Interviewer: How does a small helical protein grip a surface where exposed aromatic and aliphatic side chains lie among charges and free backbone groups? That is the problem on our target, a type II toxin-antitoxin system PemK/MazF family toxin from Dysosmobacter.

The target sequence is: MKKRKQNLPRPAVHRMELWWAALPTVPGHVQRGTRPVVIVSNDLGNASSPVVSVVPCTTQRHKPALPTHVYLRGYGLSSGSIAMCEQVMPLDKSCLLRHIGTVYGWYDRLAIQHALATQLGIDLCINLAA

The starting minibinder, of 76 residues, is: MTMKELIEIIEEVIRQFKMKSKRGELTQFNISLNKKLYPALKKEFKKSLKQNPAPEDVKEFEEKLKELKKLIKEAQ

Modelled complex:
């Protein structure tokens, strides 16, 4: 007989969702603590893997902005937040605590995609007809 | 893509640019994104002209395109 908690499905997660997440404690300049994250992994992987790729967000505006920072407002966020795309990281789905909302604005989605591509050294062509 | 659809797209690009600029939230990547969007918009504009759009819509898009170019230049 399976234990009840071992039979509970992991929450469904989709690309561009915002979640409160408990980030692991790691040394150095990587973001940590409980904070919003943007799910940036593709939905095929999101459906089949316990691990997703996320971009952590911060409300701290005193630090010099990096070119990979994307400002987000709305979508269920209580205040303006900065998606720090240079800090994209793997995260186990068990660290996703609460769904906040979804980045449904096409401009913000494109801004995140562009910042990630640039961070990773990928040239991205924009095709408005797609 | 129709000229009216293109107008909606460029209006949103301009709106986002102005809103982020007003809030001090315009990043170099927003500027870089808009610099990539500008030629993509021009490409779709040329294709849309072949559909014989209303002259007032053509004029409106051209004015928006000039405005976007000015915004990008001022932000650099």
């Amino acid at each position: 007989m399976k234990k009840r908690k071992q039979n509970l499905p992991r929450p469904a997660v989709h690309r561009m969702e915002l979640w409160w997440a408990a980030l692991p404690t790691v040394p150095g300049h990587v973001q940590r603590g409980t904070r919003p994250v943007v799910i940036v992994s593709n939905d095929l992987g999101n459906a089949s893997s316990p691990v997703v790729s996320v971009v952590p967000c911060t409300t701290q505006r005193h630090k010099p902005a990096l070119p990979t920072h994307v400002y987000l407002r709305g979508y269920g966020l209580s205040s303006g937040s900065i998606a720090m795309c240079e800090q994209v990281m793997p995260l186990d789905k068990s660290c996703l605590l609460r769904h906040i909302g979804t980045v449904y604005g096409w401009y913000d989605r494109l801004a995140i995609q562009h910042a990630l591509a640039t961070q990773l050294g990928i040239d991205l062509c924009i095709n408005l007809a797609a | 893509m129709t000229m009216k659809e293109l107008i909606e797209i460029i209006e949103e690009v301009i709106r986002q640019f102005k809103m982020k600029s007003k809030r001090g939230e315009l990043t170099q990547f927003n500027i870089s994104l808009n610099k990539k969007l500008y030629p993509a918009l021009k490409k779709e504009f040329k294709k849309s002209l072949k559909q014989n759009p209303a002259p007032e819509d053509v004029k409106e898009f051209e004015e928006k395109l000039k405005e976007l170019k000015k915004l990008i230049k001022e932000a650099q």

Designer: It has to cover greasy patches without stranding polar groups. All structures and binding outcomes here are computed, not measured. The binder residues we discuss are numbered below 50, and the target's above 60.

Interviewer: Could phenylalanine 29 to methionine, with leucine 41 to alanine, weaken the modelled interaction?

Designer: Unlikely; predicted binding is far stronger, so this becomes the parent sequence. Both sit in helix 2. Met29 keeps the target's Pro67, His114 and Ala115 but gives up Thr68 and Thr118, while Ala41 nearly lets go of Leu128. A flexible chain may fit better than the ring, though neither edit is isolated.

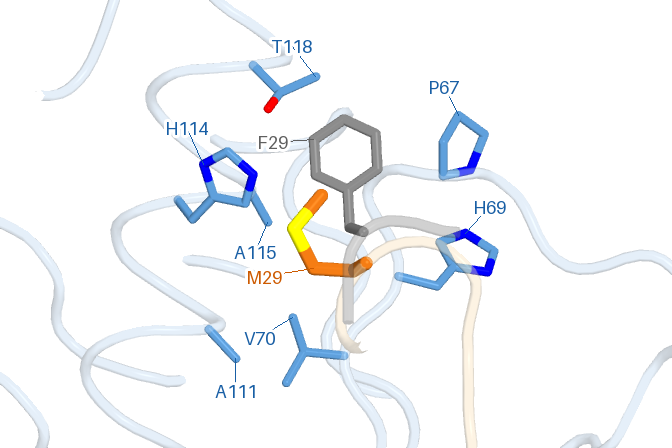
Phenylalanine 29 to methionine near Pro67, His114 and Ala115, with the old side chain gray, the new one orange and target residues blue. Each close-up shows one of several predicted models, with close polar atoms joined by dashes; the description keeps to bonds found in a majority of the models.

Interviewer: Would I regret ordering phenylalanine 17 to histidine with methionine 29 to glutamine?

Designer: No, modelled binding improves, and both carry forward. In helix 1, Phe17 grazes the target's Tyr107, whereas His17 has no lasting contact. Gln29 keeps methionine's packing and adds a hydrogen bond to the His114 backbone.

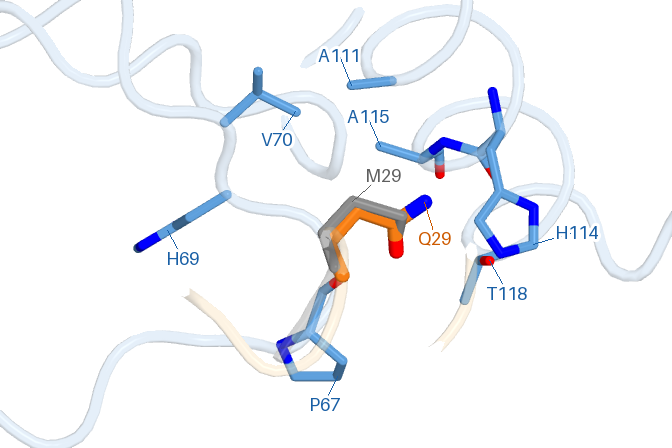
Methionine 29 to glutamine beside target Pro67, His114 and Ala115.

Interviewer: Relative to the parent sequence, would returning glutamine 29 to methionine be expected to raise or lower binding?

Designer: Neither, most likely, so glutamine stays. The backbone hydrogen bond disappears at no evident cost. That suggests His17 lies behind the previous gain, though its contacts don't explain how.

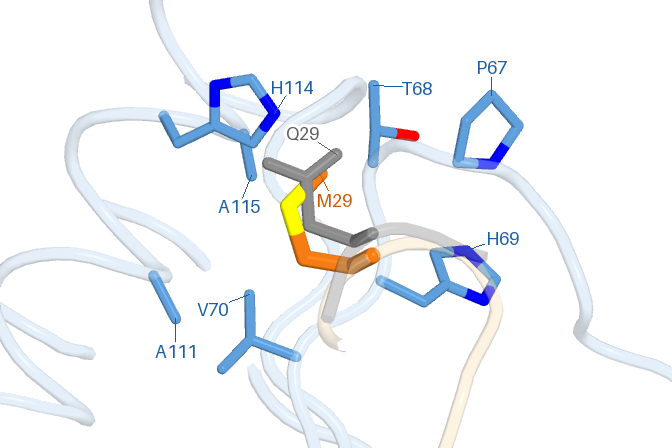
Glutamine 29 to methionine beside target Pro67, His114 and Ala115.

Interviewer: Could leucine 37 to methionine, with glutamate 44 to phenylalanine, weaken predicted binding?

Designer: Yes, it likely does, and neither is kept. Along helix 2, residue 37 trades the target's Tyr107 and Ile126 for Leu128, while residue 44 adds Leu128 to its Ala129 contact. The binder's Lys36 loses its hydrogen bond to the Leu124 backbone. Extra packing on the target's tail may not repay those losses.

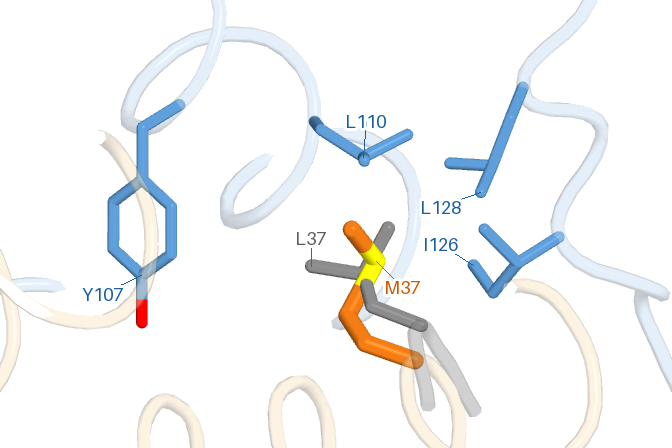
Leucine 37 to methionine among target Tyr107, Ile126 and Leu128.

Interviewer: Is methionine 1 to leucine an edit I'd regret?

Designer: Not really; predicted binding is unchanged, and the parent sequence stands. At the binder's tip, Leu1 keeps the target's Leu128 and adds Ala129, which Glu44 releases, perhaps an even trade.

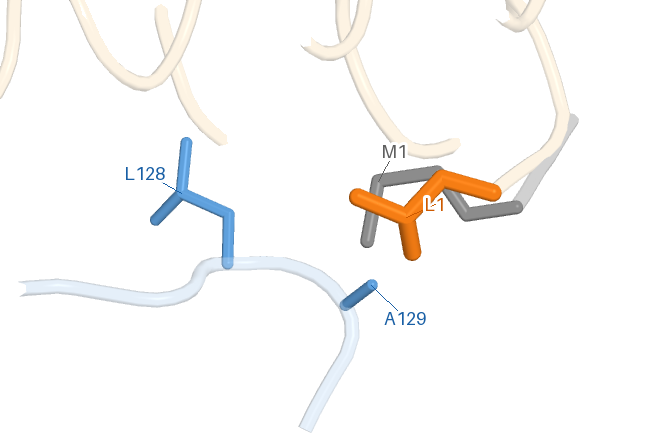
Methionine 1 to leucine near target Leu128 and Ala129.

Interviewer: Would glutamine 28 to isoleucine, with lysine 36 to leucine, be predicted to raise or lower binding?

Designer: Probably neither, so they aren't adopted. Early in helix 2, Ile28 rests on the target's Pro67, which glutamine only brushes. Leu36 still meets His114 and Ile126 but loses lysine's salt bridge to Asp123 and its bond to the Leu124 backbone. Those polar links may be dispensable, or offset by the new packing.

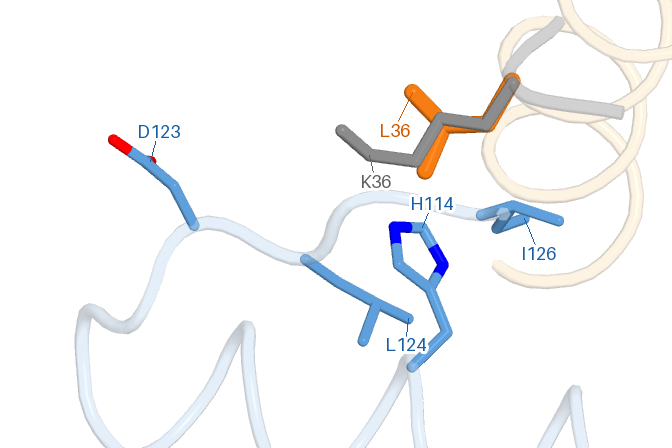
Lysine 36 to leucine among target His114, Asp123, Leu124 and Ile126.

Interviewer: Could glutamine 29 to valine weaken the computed interaction?

Designer: Unlikely; it is predicted to strengthen it, and valine joins the parent sequence. Val29 leaves the target's His114, keeps Pro67 and Ala115, and gains Thr68, His69, Val70 and Ala111. A compact, branched hydrophobe seems to nestle between the target's loop and helix better than longer side chains do.

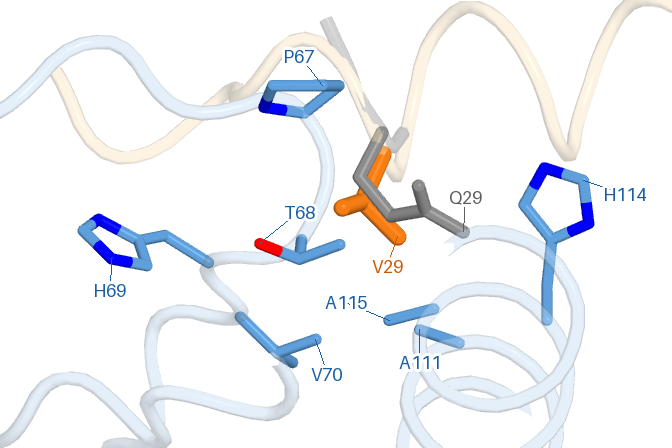
Glutamine 29 to valine among target Pro67, Thr68, His69, Val70, Ala111 and Ala115.

Interviewer: Would I regret glutamate 12 to leucine with glutamate 44 to aspartate?

Designer: Probably; computed binding gets worse, and both are dropped. In helix 1, Leu12 lies against the target's Trp106, as glutamate does. Asp44 loses Ala129 and scarcely reaches Leu128, and the binder's Ala40 leaves Ile126. The shorter acid may loosen this end, but either edit could be responsible.

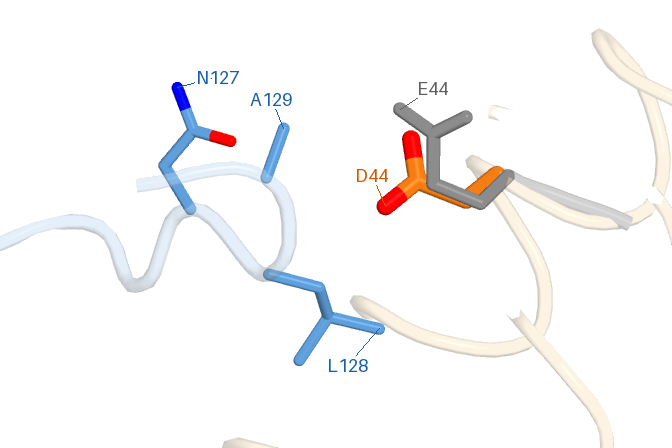
Glutamate 44 to aspartate near target Asn127, Leu128 and Ala129.

Interviewer: Would glutamine 16 to phenylalanine be expected to raise or lower binding?

Designer: Lower it sharply, most likely, so glutamine stays. Both side chains press on the target's Tyr107 from helix 1, and the contacts don't explain the predicted drop. Perhaps a rigid, nonpolar ring suits the space near the charged Asp108 less well than a flexible amide.

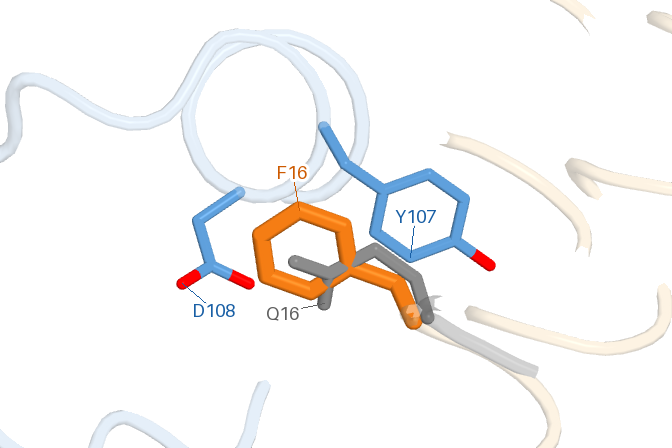
Glutamine 16 to phenylalanine beside target Tyr107 and Asp108.

Interviewer: Could methionine 1 to arginine weaken modelled binding?

Designer: Unlikely; it is expected to stay similar, and methionine remains. Arg1 swaps packing against the target's Leu128 for a hydrogen bond to its backbone and a contact with Ala130, while the binder's Ile9 loses Leu128. This terminus appears tolerant.

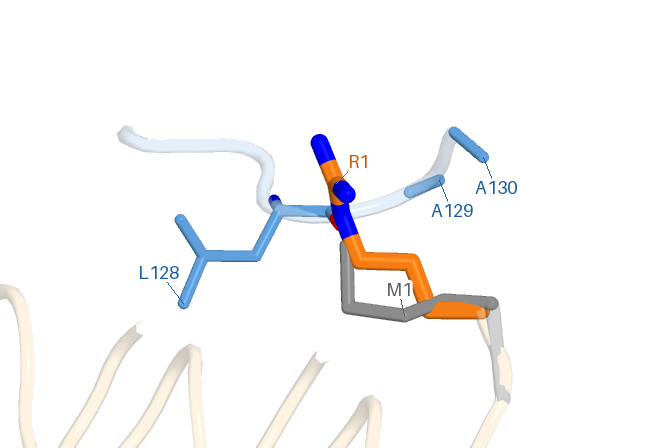
Methionine 1 to arginine near target Leu128, Ala129 and Ala130.

Interviewer: Is glutamine 28 to leucine, with asparagine 34 to tyrosine, an order I'd regret?

Designer: Probably; predicted binding is far worse, so neither carries forward. Leu28 settles onto the target's Pro67, and Tyr34 keeps asparagine's hydrogen bond to Tyr107 while adding packing there. No lost contact accounts for it. Since isoleucine at 28 is tolerated in another pair, I suspect the bulk at 34.

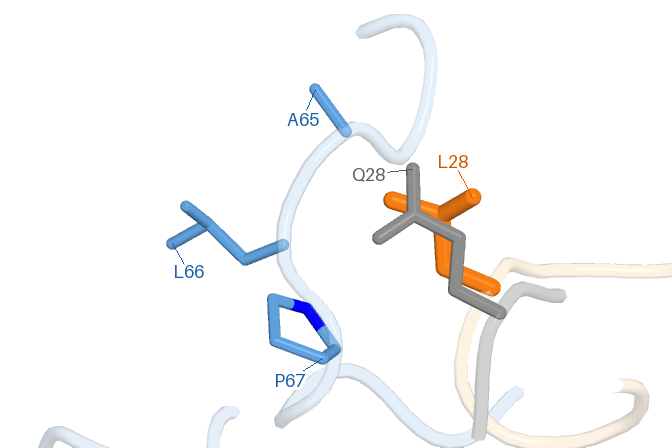
Glutamine 28 to leucine near target Ala65, Leu66 and Pro67.

Interviewer: Would asparagine 30 to tyrosine, with asparagine 34 to aspartate, be expected to raise or lower binding?

Designer: They are predicted to lower it greatly, and both are discarded. Asn30 hardly meets the target, whereas Tyr30 contacts Val70 and hydrogen-bonds to the His69 and Tyr71 backbones. But the binder's Val29 loses His69 and Val70, and Asp34 loses the Tyr107 bond. The ring may displace valine, and the new charge may be poorly accommodated.

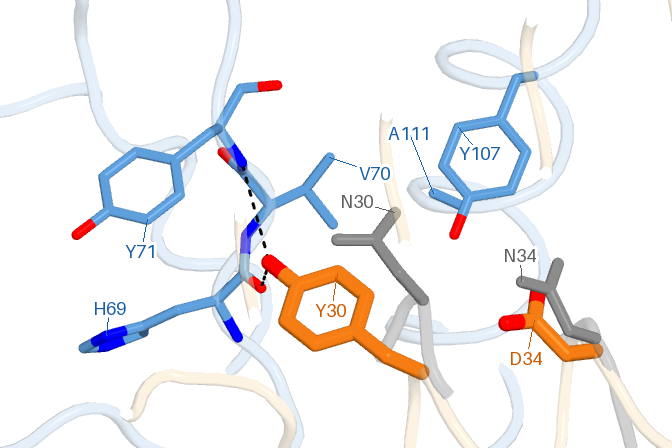
Asparagine 30 to tyrosine and asparagine 34 to aspartate near target His69, Val70, Tyr71 and Tyr107.

Interviewer: Could methionine 1 to aspartate, with leucine 6 to tyrosine, weaken the predicted interaction?

Designer: Unlikely; it is expected to be similar, and the parent sequence holds. Asp1 comes away from the target's Leu128, while Tyr6 in helix 1 turns a glancing touch there into real packing. One contact may replace the other.

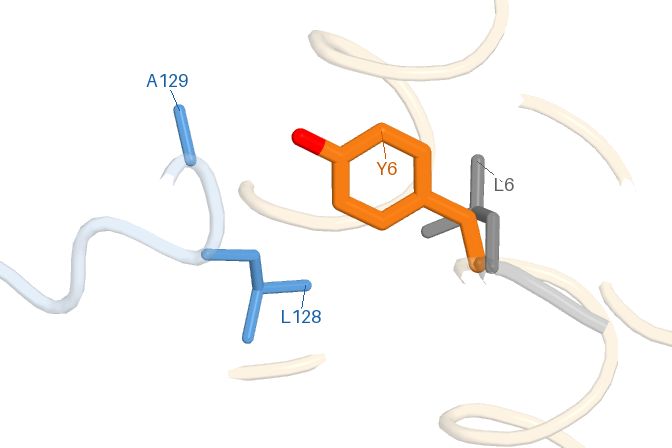
Leucine 6 to tyrosine near target Leu128 and Ala129.

Interviewer: Would I regret isoleucine 9 to valine with leucine 33 to threonine?

Designer: Not really; modelled binding is about the same, and neither is adopted. Val9 keeps the target's Trp106 and Leu128. At the centre of the interface, Thr33 retains Leu110, loses Tyr107 and Ala111, and hydrogen-bonds to His114 instead of packing against it. The binder's Val29 shifts its contacts from the loop toward His114. The new bond may offset the lost packing.

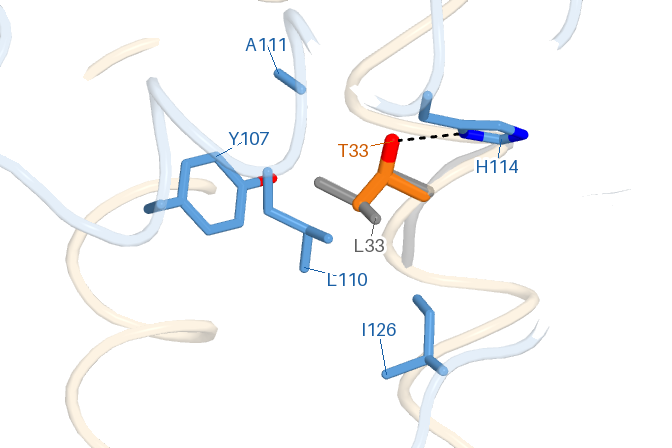
Leucine 33 to threonine among target Tyr107, Leu110, Ala111 and His114.

Interviewer: Would valine 29 to isoleucine, with leucine 33 to tryptophan, be predicted to raise or lower binding?

Designer: Lower it steeply, most likely, so both are set aside. Ile29 loses the target's loop and Ala111, meeting only His114 and Ala115. Trp33 gains Trp106 and Ile126 but loses Ala111, and the binder's Lys36 loses its Leu124 bond. Together, the larger side chains may prop helix 2 out of position.

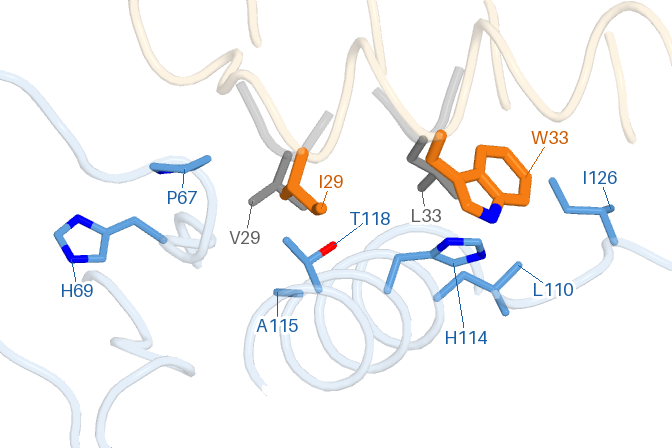
Valine 29 to isoleucine and leucine 33 to tryptophan near target Pro67, Leu110, His114 and Ile126.

Interviewer: Could glutamine 28 to methionine weaken computed binding?

Designer: Unlikely; it is predicted to stay similar, so glutamine remains. Met28 lies across the target's Ala65, Leu66 and Pro67, which glutamine only skims. Covering this rim seems to add little.

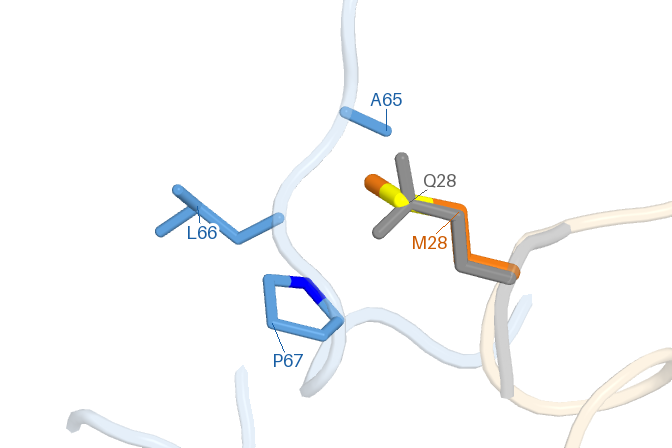
Glutamine 28 to methionine near target Ala65, Leu66 and Pro67.

Interviewer: Which design comes out best across the trials?

Designer: The one carrying phenylalanine 17 to histidine, phenylalanine 29 to valine and leucine 41 to alanine, predicted to bind far better than the start.

Its sequence is: MTMKELIEIIEEVIRQHKMKSKRGELTQVNISLNKKLYPAAKKEFKKSLKQNPAPEDVKEFEEKLKELKKLIKEAQ

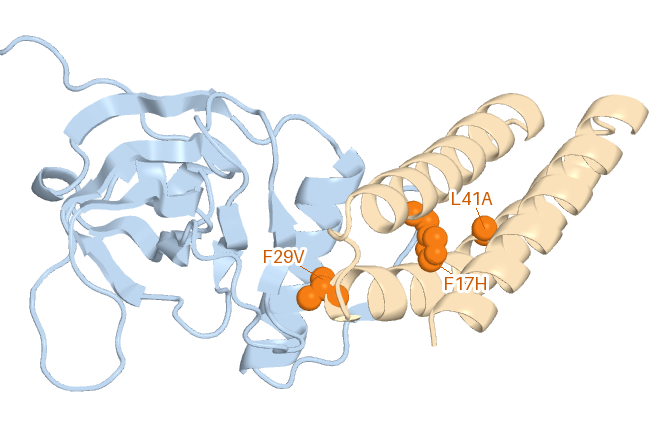
The whole final complex, with the target pale blue, the binder pale orange and side chains that differ from the start as orange spheres.

Interviewer: So what does this target want from a binder?

Designer: The predictions favor a compact hydrophobe at binder position 29, between the target's Pro67 loop and Ala111 and Ala115. They favor a modest side chain at 33, leucine or possibly threonine, and the amides Gln16 and Asn34 against the target's Tyr107. Histidine seems preferable to phenylalanine at 17.

Around that core, the binder's Ile9 and Glu12 meet Trp106, while Leu37, Ala40 and Glu44 hold the target's tail from Ile126 to Ala129. The binder's Lys20 and Glu25 form salt bridges with Asp108 and Arg73, though no trial tests them. Positions 1, 28 and 36 look more forgiving.

The predictions argue against phenylalanine at 16 and, with the caution due to paired edits, against large rings at 29, 30, 33 or 34, or replacing Glu44. A snug fit appears to matter more here than added contact.